Substitutions in a minibinder against L-rhamnose 1-dehydrogenase

The target was L-rhamnose 1-dehydrogenase (NADP(+)), a sugar-oxidizing enzyme.

Target sequence: MKINGNTILITGGATGIGFALAQAFVKEGNNVIVCGRREHKLKEAKSKLPQIHTRVCDLTKEKEQEALYNWIKSDFKDINILVNNAGIQRMIDFKRGISDLTAGENEIDINLTAPIYLSASFIPLLLKQKESAIINVSSGLGFIPIAVMPVYCATKAAMHSFSLSIRHQLRNTPIKVFEVIPPTVDTELDKGARDERGQADKGIPPVEVARATLKALEKNEYEIAIGMAQNLRMGARNNPEQIFQGINQ

Starting 68-residue binder: MTREEKKEFYKQKMLNYLDFMYEFFSPDSPNLKPKYIVFTEEEYKAEVSSFLALMDSDDEDYFDDIFN

Predicted starting complex, target first:
């Protein structure tokens, strides 16, 4: 698909992979909208990248999600790419009963419910475009989980399954469904292809995820696993028990 | 657990993840298969260093997400 001249909404776009995607899309000549829960993170992102549009939105709140949709429909009628990137990861010990589960934000609402409902809400707008996409950011931990984050890993497995289903439903429409399967950005070096003319370019992992995503869009590569996430995906078929036991020692 | 105890526990679990991923996917691993990506010693050391820098940082938003 074309990687310039798009209008793009990125959830969780103020930090990490989301911000790296925002930077890469702006560099290619796209109109980029970023939303997130934390106003100060959005202000920091805007100061670093003045070309973006920002919106404070807690995607777990139905009224805030509806307000986001109405604003996009009104002010960005050419919206053609939705990036479901917002997510949180939490350490939860079920031996403590419900205590850890209820102590913080609901990962299911943020990582799974919100992207499902946001996709359903935006698909009618995306269908009107000549070419459009949904990009779901999942995780290699959705294939082989790390047991200290059982709910996070469950939501990422569910996002993989959801991506397969909606890609099939939308296959004869203008909407292309991409799944981006990053490594854990805070725990893996992105090995990424180096430019033969380039020197030791110190790409940080979020930047390498963004480069791989834009390349996948351009080549219509609908599912991409990046770095060690590729090994987790392959390992789930080839060595599921060994790798599971090893990462959960 | 206190936040400091949670940070130390999480740190040890993530270091175990990195150590196993290196051991299993290193150039010398007997478990390598043709389609696996090799995890080099240089890459492993860089990932460990980057993760330790993050754990030593003052990024309270990051830690609030994980430990709350």

The site ran from the target's C-terminal helices, across loops bearing Met91, Val148 and Asp186, to a basic patch at Arg37, Arg38 and Lys41. All structures and binding changes came from computational prediction, not measurement. Below, substituted residues are the binder's, and the residues they touched are the target's.

Candidate 1. Tyr10 to His and Ile37 to His replaced a helix residue resting on Met91 and a loop residue lying against Met228 and Gln230, its backbone hydrogen-bonded to Asn231. The predicted result was a large loss of binding. No reliable complex emerged, perhaps because histidine was too polar beside one or both methionines.

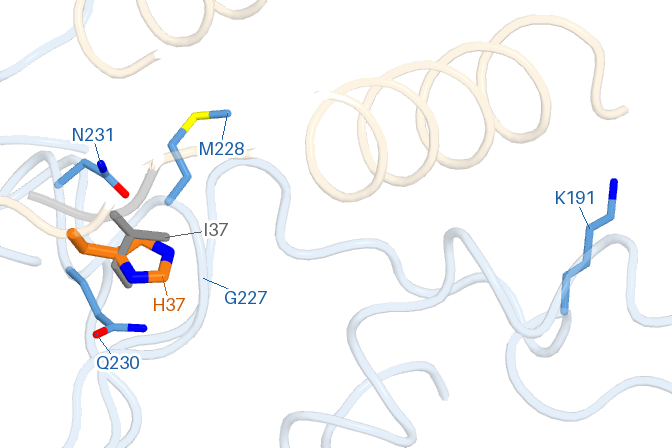
Ile37 to His near target Met228, Gln230 and Asn231, with the old side chain gray, the new one orange and target residues blue. The close-ups each come from a single predicted structure, whose polar contacts are dashed; the description keeps to bonds found in a majority of the models.

Candidate 2. Phe25 to Met and Leu54 to Ile changed helix residues that touched Asn231 and Asp186, respectively. Predicted recognition of the target was poorer. Met25 still met Asn231 and Ile54 shifted to Thr187 and Leu189, but binder Ile37 lost Met228 and binder Asp65 lost its salt bridge to Arg38, possibly explaining the decline.

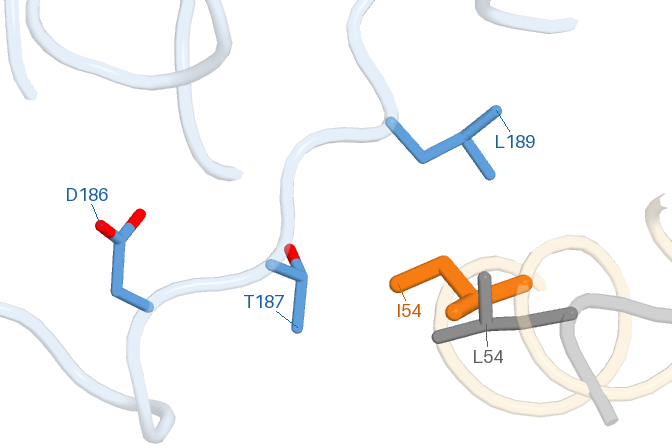
Leu54 to Ile beside target Asp186, Thr187 and Leu189.

Candidate 3. Phe25 to Ser removed the ring against Asn231, and Glu47 to Lys reversed a charge that grazed Thr187. This binder was predicted to underperform the current lead. Ser25 touched Met228 and hydrogen-bonded to Asn231, while Lys47 bonded to the Val185 backbone. Such exposed bonds, competing with water, may not have repaid the loss of the ring.

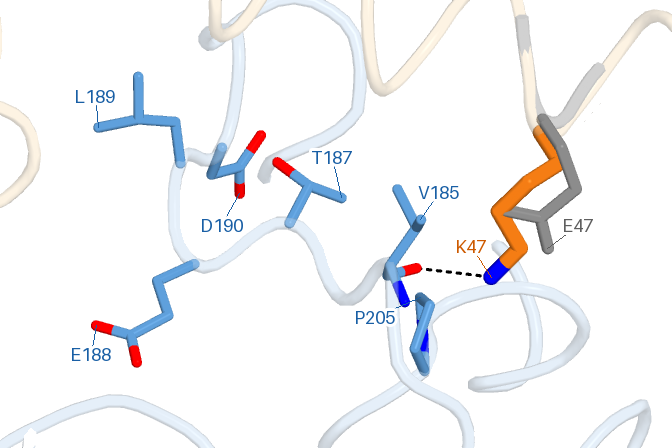
Glu47 to Lys near target Val185 and Thr187.

Candidate 4. Pro27 to Glu altered a loop residue with no lasting contact, and Ile37 to Glu put a charge by Met228 and Gln230. The modelled interaction lost much of its strength, and no dependable binding arrangement was found. Partly burying a carboxylate may have been costly, as may losing proline's rigidity.

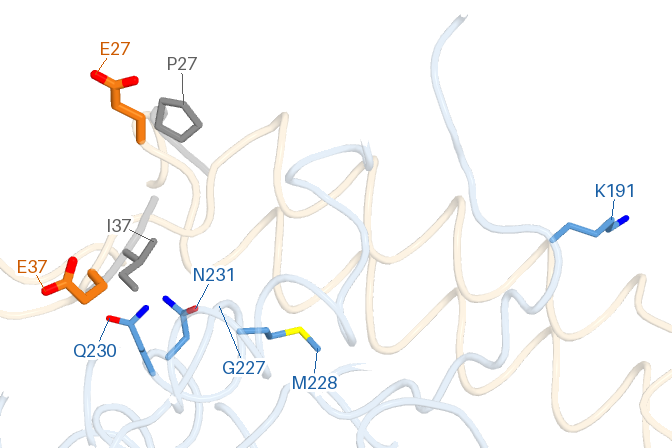
Ile37 to Glu and Pro27 to Glu, with target Met228, Gln230 and Asn231.

Candidate 5. Phe24 to Ile replaced a helix ring against Asn239, Gln242 and Ile243; Asp61 to Ala removed contacts with Arg38, His40 and Lys41. Essentially no change in binding was predicted, and the current lead stayed. Ile24 kept only Gln242, and Ala61 just brushed Arg38. Gains elsewhere, including binder Tyr17 against Leu232, may have compensated.

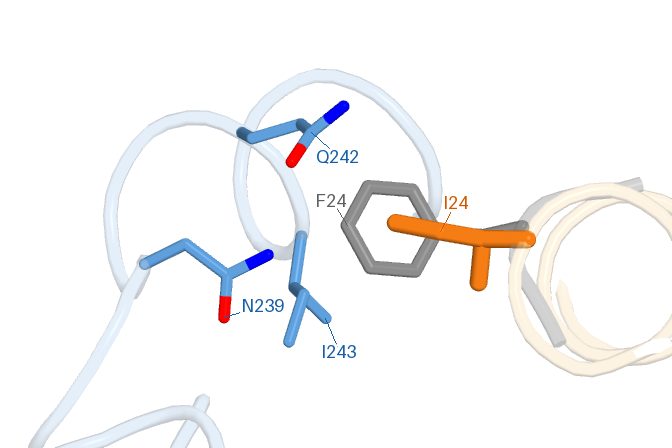
Phe24 to Ile near target Asn239, Gln242 and Ile243.

Candidate 6. Ile37 to Tyr and Val38 to Trp enlarged adjacent loop residues, the first against Met228 and Gln230, the second grazing Met228. Predicted recognition was intact but no better, so neither was kept. Tyr37 retained Gln230 and the backbone bond to Asn231, which Trp38 scarcely reached. The added bulk apparently found little extra surface to cover.

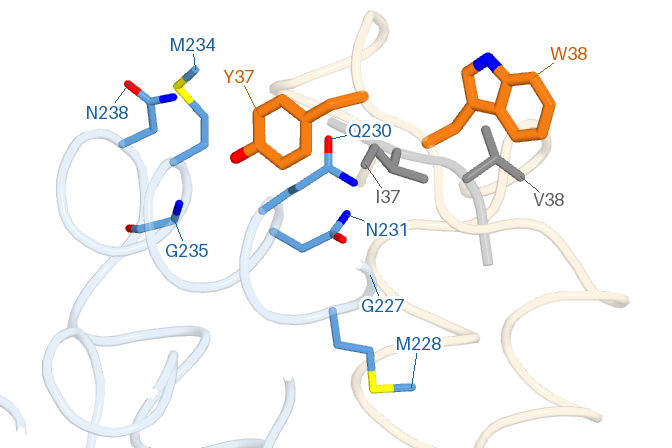
Ile37 to Tyr and Val38 to Trp near target Met228, Gln230 and Asn231.

Candidate 7. Phe24 to Thr removed the ring on Asn239, Gln242 and Ile243, while Ile37 to Tyr again changed the contact with Met228 and Gln230. The binder was predicted to fall short of the current lead. Tyr37 covered Gly227, Met228 and Gln230, but Thr24 held no stable contact. Since Tyr37 had been tolerated in candidate 6, the small, polar threonine was the likelier cause.

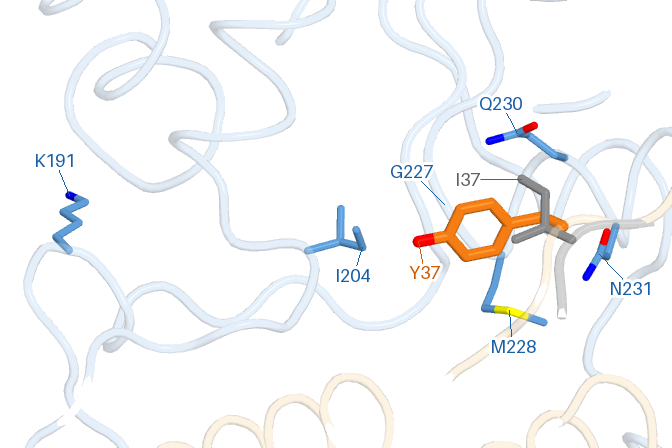
Ile37 to Tyr beside target Gly227, Met228, Gln230 and Asn231.

Candidate 8. Lys6 to Ile and Tyr10 to Lys changed residues a helical turn apart, both against Met91. The modelled interaction weakened sharply, leaving no trustworthy complex. As in candidate 1, this suggested that Met91 favored the broad tyrosine ring, although Tyr10 was never changed alone.

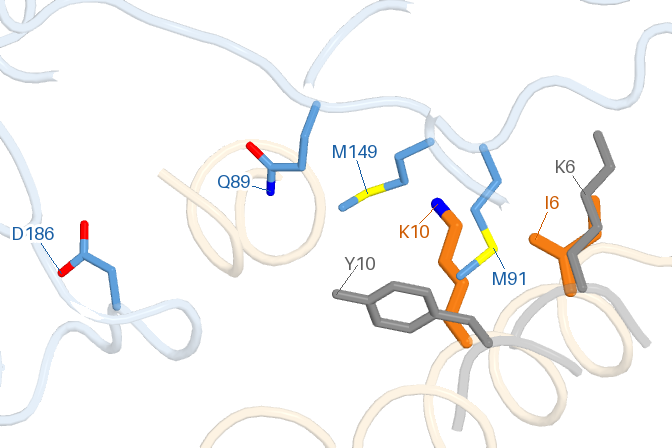
Tyr10 to Lys and Lys6 to Ile near target Met91 and Met149.

Candidate 9. Lys33 to Leu replaced a loop residue skimming Asn238 and Asn239, and Asp65 to Trp removed the third helix's salt bridges to Arg37 and Arg38. Binding was predicted to improve, and this became the current lead. Leu33 settled against Asn238, while Trp65 lay on Arg38 and Ile88 and hydrogen-bonded to Glu105. Closer packing at either position could have helped.

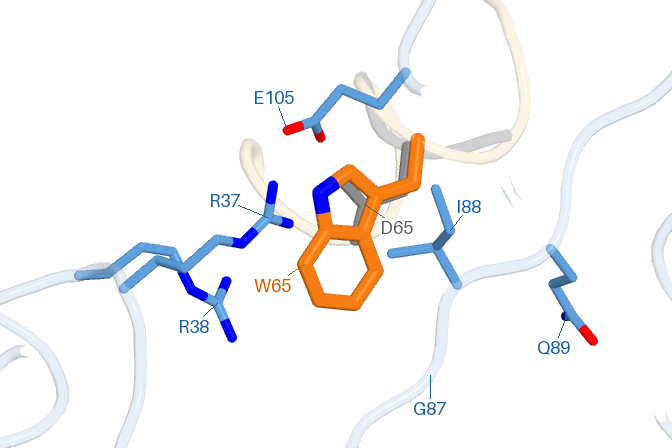
Asp65 to Trp among target Arg37, Arg38, Ile88 and Glu105.

Candidate 10. Phe39 to Leu and Asp59 to Glu changed loop residues touching Met228 and Lys191, respectively. Predicted recognition held about level, and neither was carried forward. Leu39 kept Met228, so a smaller hydrophobe seemed adequate. Glu59 formed a salt bridge with Lys41, perhaps offset by binder Asp61 losing its bond to His40.

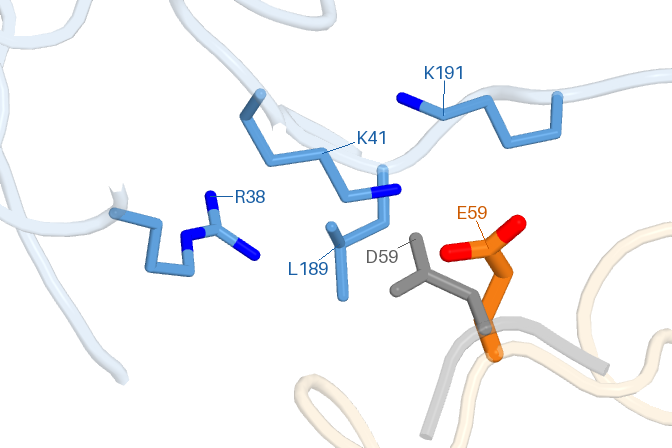
Asp59 to Glu near target Lys41 and Lys191.

Candidate 11. Ile37 to Leu reshaped the side chain against Met228 and Gln230, and Tyr62 to Phe took the hydroxyl from a helix residue then barely reaching Gln89. The binder was predicted to underperform the current lead. Phe62 pressed against Gln89, but Leu37 kept only the backbone bond to Asn231, suggesting that hydrophobicity without the right shape was insufficient.

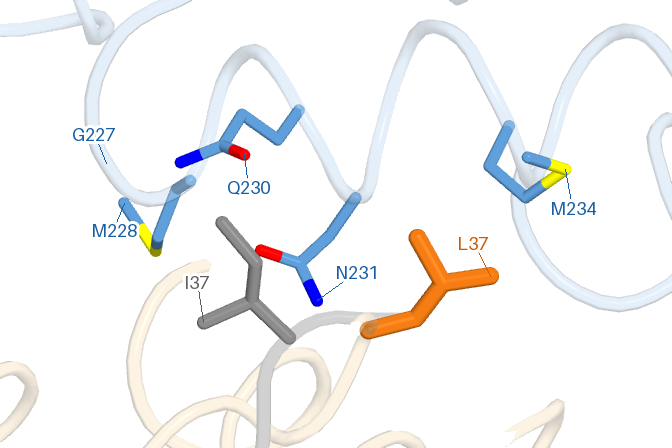
Ile37 to Leu near target Met228, Gln230 and Asn231.

Candidate 12. Phe20 to Ile shrank a helix residue spanning Ile243, Gly246 and Ile247. Tyr36 to Thr removed a loop ring that lay on Asn231, Met234 and Gly235 and hydrogen-bonded to Asn239. The modelled interaction lost strength. Ile20 no longer reached Ile243, and Thr36 kept only Met234. Glycines leave flat patches on a helix, which rings probably covered better.

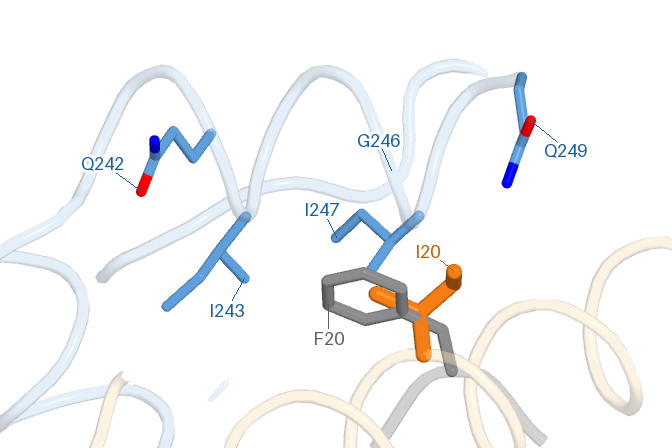
Phe20 to Ile near target Ile243, Gly246 and Ile247.

Candidate 13. Trp65 to Asp restored the original residue, giving up the ring's contacts with Arg38, Ile88 and Glu105, while Phe67 to Leu trimmed a contact with Met91. The predicted result was improved binding, making this the current lead. Asp65 paired with Arg37 and touched Ile88, while Leu67 hardly met Met91. Charge pairing may have helped, and the reversal hinted that Leu33 had driven the earlier gain.

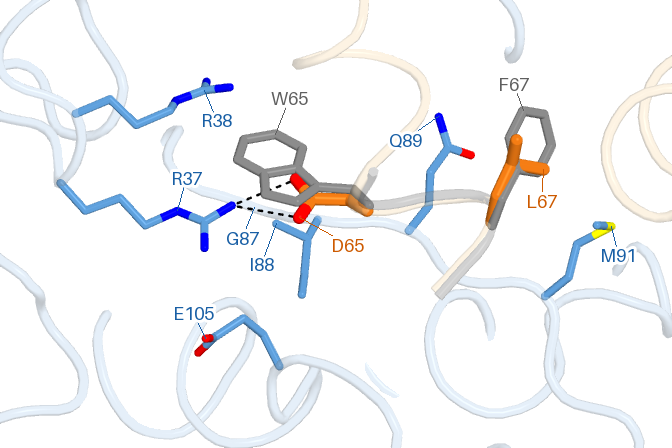
Trp65 to Asp and Phe67 to Leu near target Arg37, Ile88 and Met91.

Candidate 14. Phe20 to Ile again removed the ring over Ile243, Gly246 and Ile247, and Phe51 to Lys charged a helix position grazing Val185. Predicted recognition was far poorer. Ile20 again lost Ile243, while Lys51 lay against Val185. A charge on that nonpolar surface may have compounded the lost packing.

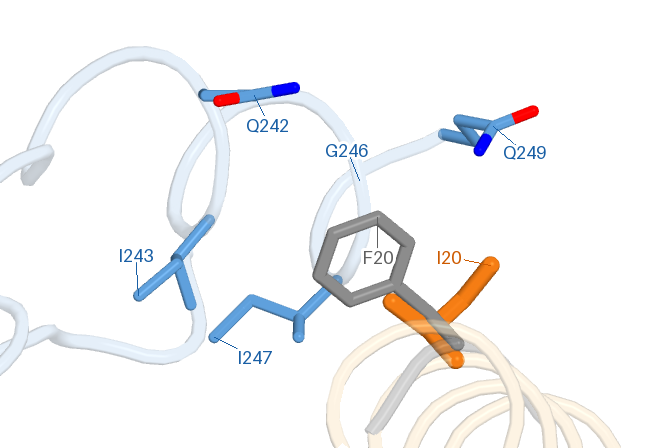
Phe20 to Ile beside target Ile243, Gly246 and Ile247.

Candidate 15. Lys35 to Glu changed a loop residue touching Met234, its backbone bonded to Gln230. Asp61 to Glu lengthened an acid engaging Arg38, His40 and Lys41. This binder was predicted to outbind the current lead and replaced it. Glu35 kept Met234 and gained a hydrogen bond to Asn238, while Glu61 held His40 and Lys41 but lost Arg38. The new bond may have helped, though neither substitution was tested alone.

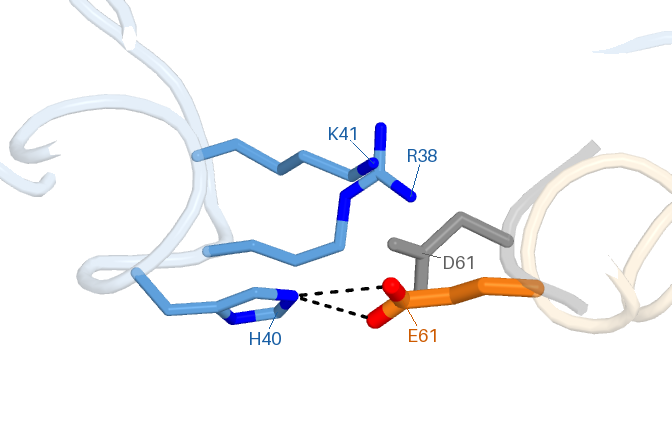
Asp61 to Glu near target Arg38, His40 and Lys41.

Candidate 15 was the best overall, with predicted binding far better than at the start. It carried Lys33 to Leu, Lys35 to Glu, Asp61 to Glu and Phe67 to Leu.

Final sequence: MTREEKKEFYKQKMLNYLDFMYEFFSPDSPNLLPEYIVFTEEEYKAEVSSFLALMDSDDEEYFDDILN

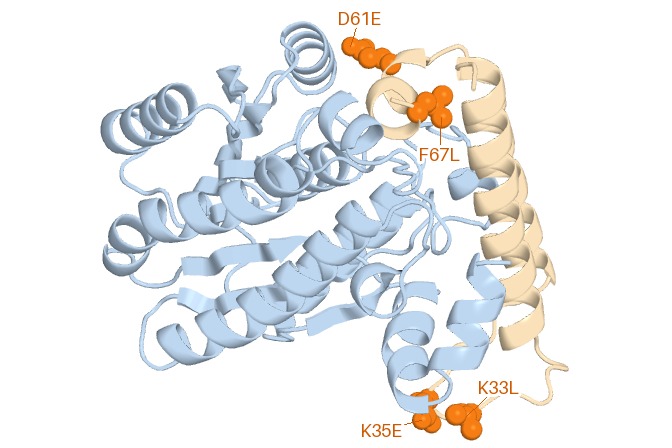
The final complex, with the target pale blue, the binder pale orange and side chains that differ from the start as orange spheres.

The predictions favored large, mostly aromatic side chains along the binder's first helix: Phe9 and Tyr10 on target Met91, and Tyr17, Phe20, Met21, Phe24 and Phe25 on the C-terminal helices. In the following loop, they favored Tyr36 over target Gly235, Leu33 and Glu35 beside target Asn238, and isoleucine or tyrosine at 37, its backbone bonded to target Asn231. Acids at binder positions 61 and 65 suited the basic patch, although alanine and tryptophan, respectively, were tolerated. With every substitution tested in a pair, the likely things to avoid were histidine or charge at binder positions 10 and 37, leucine at 37, lysine at 51, smaller residues at 20, 25 and 36, and a small polar residue at 24.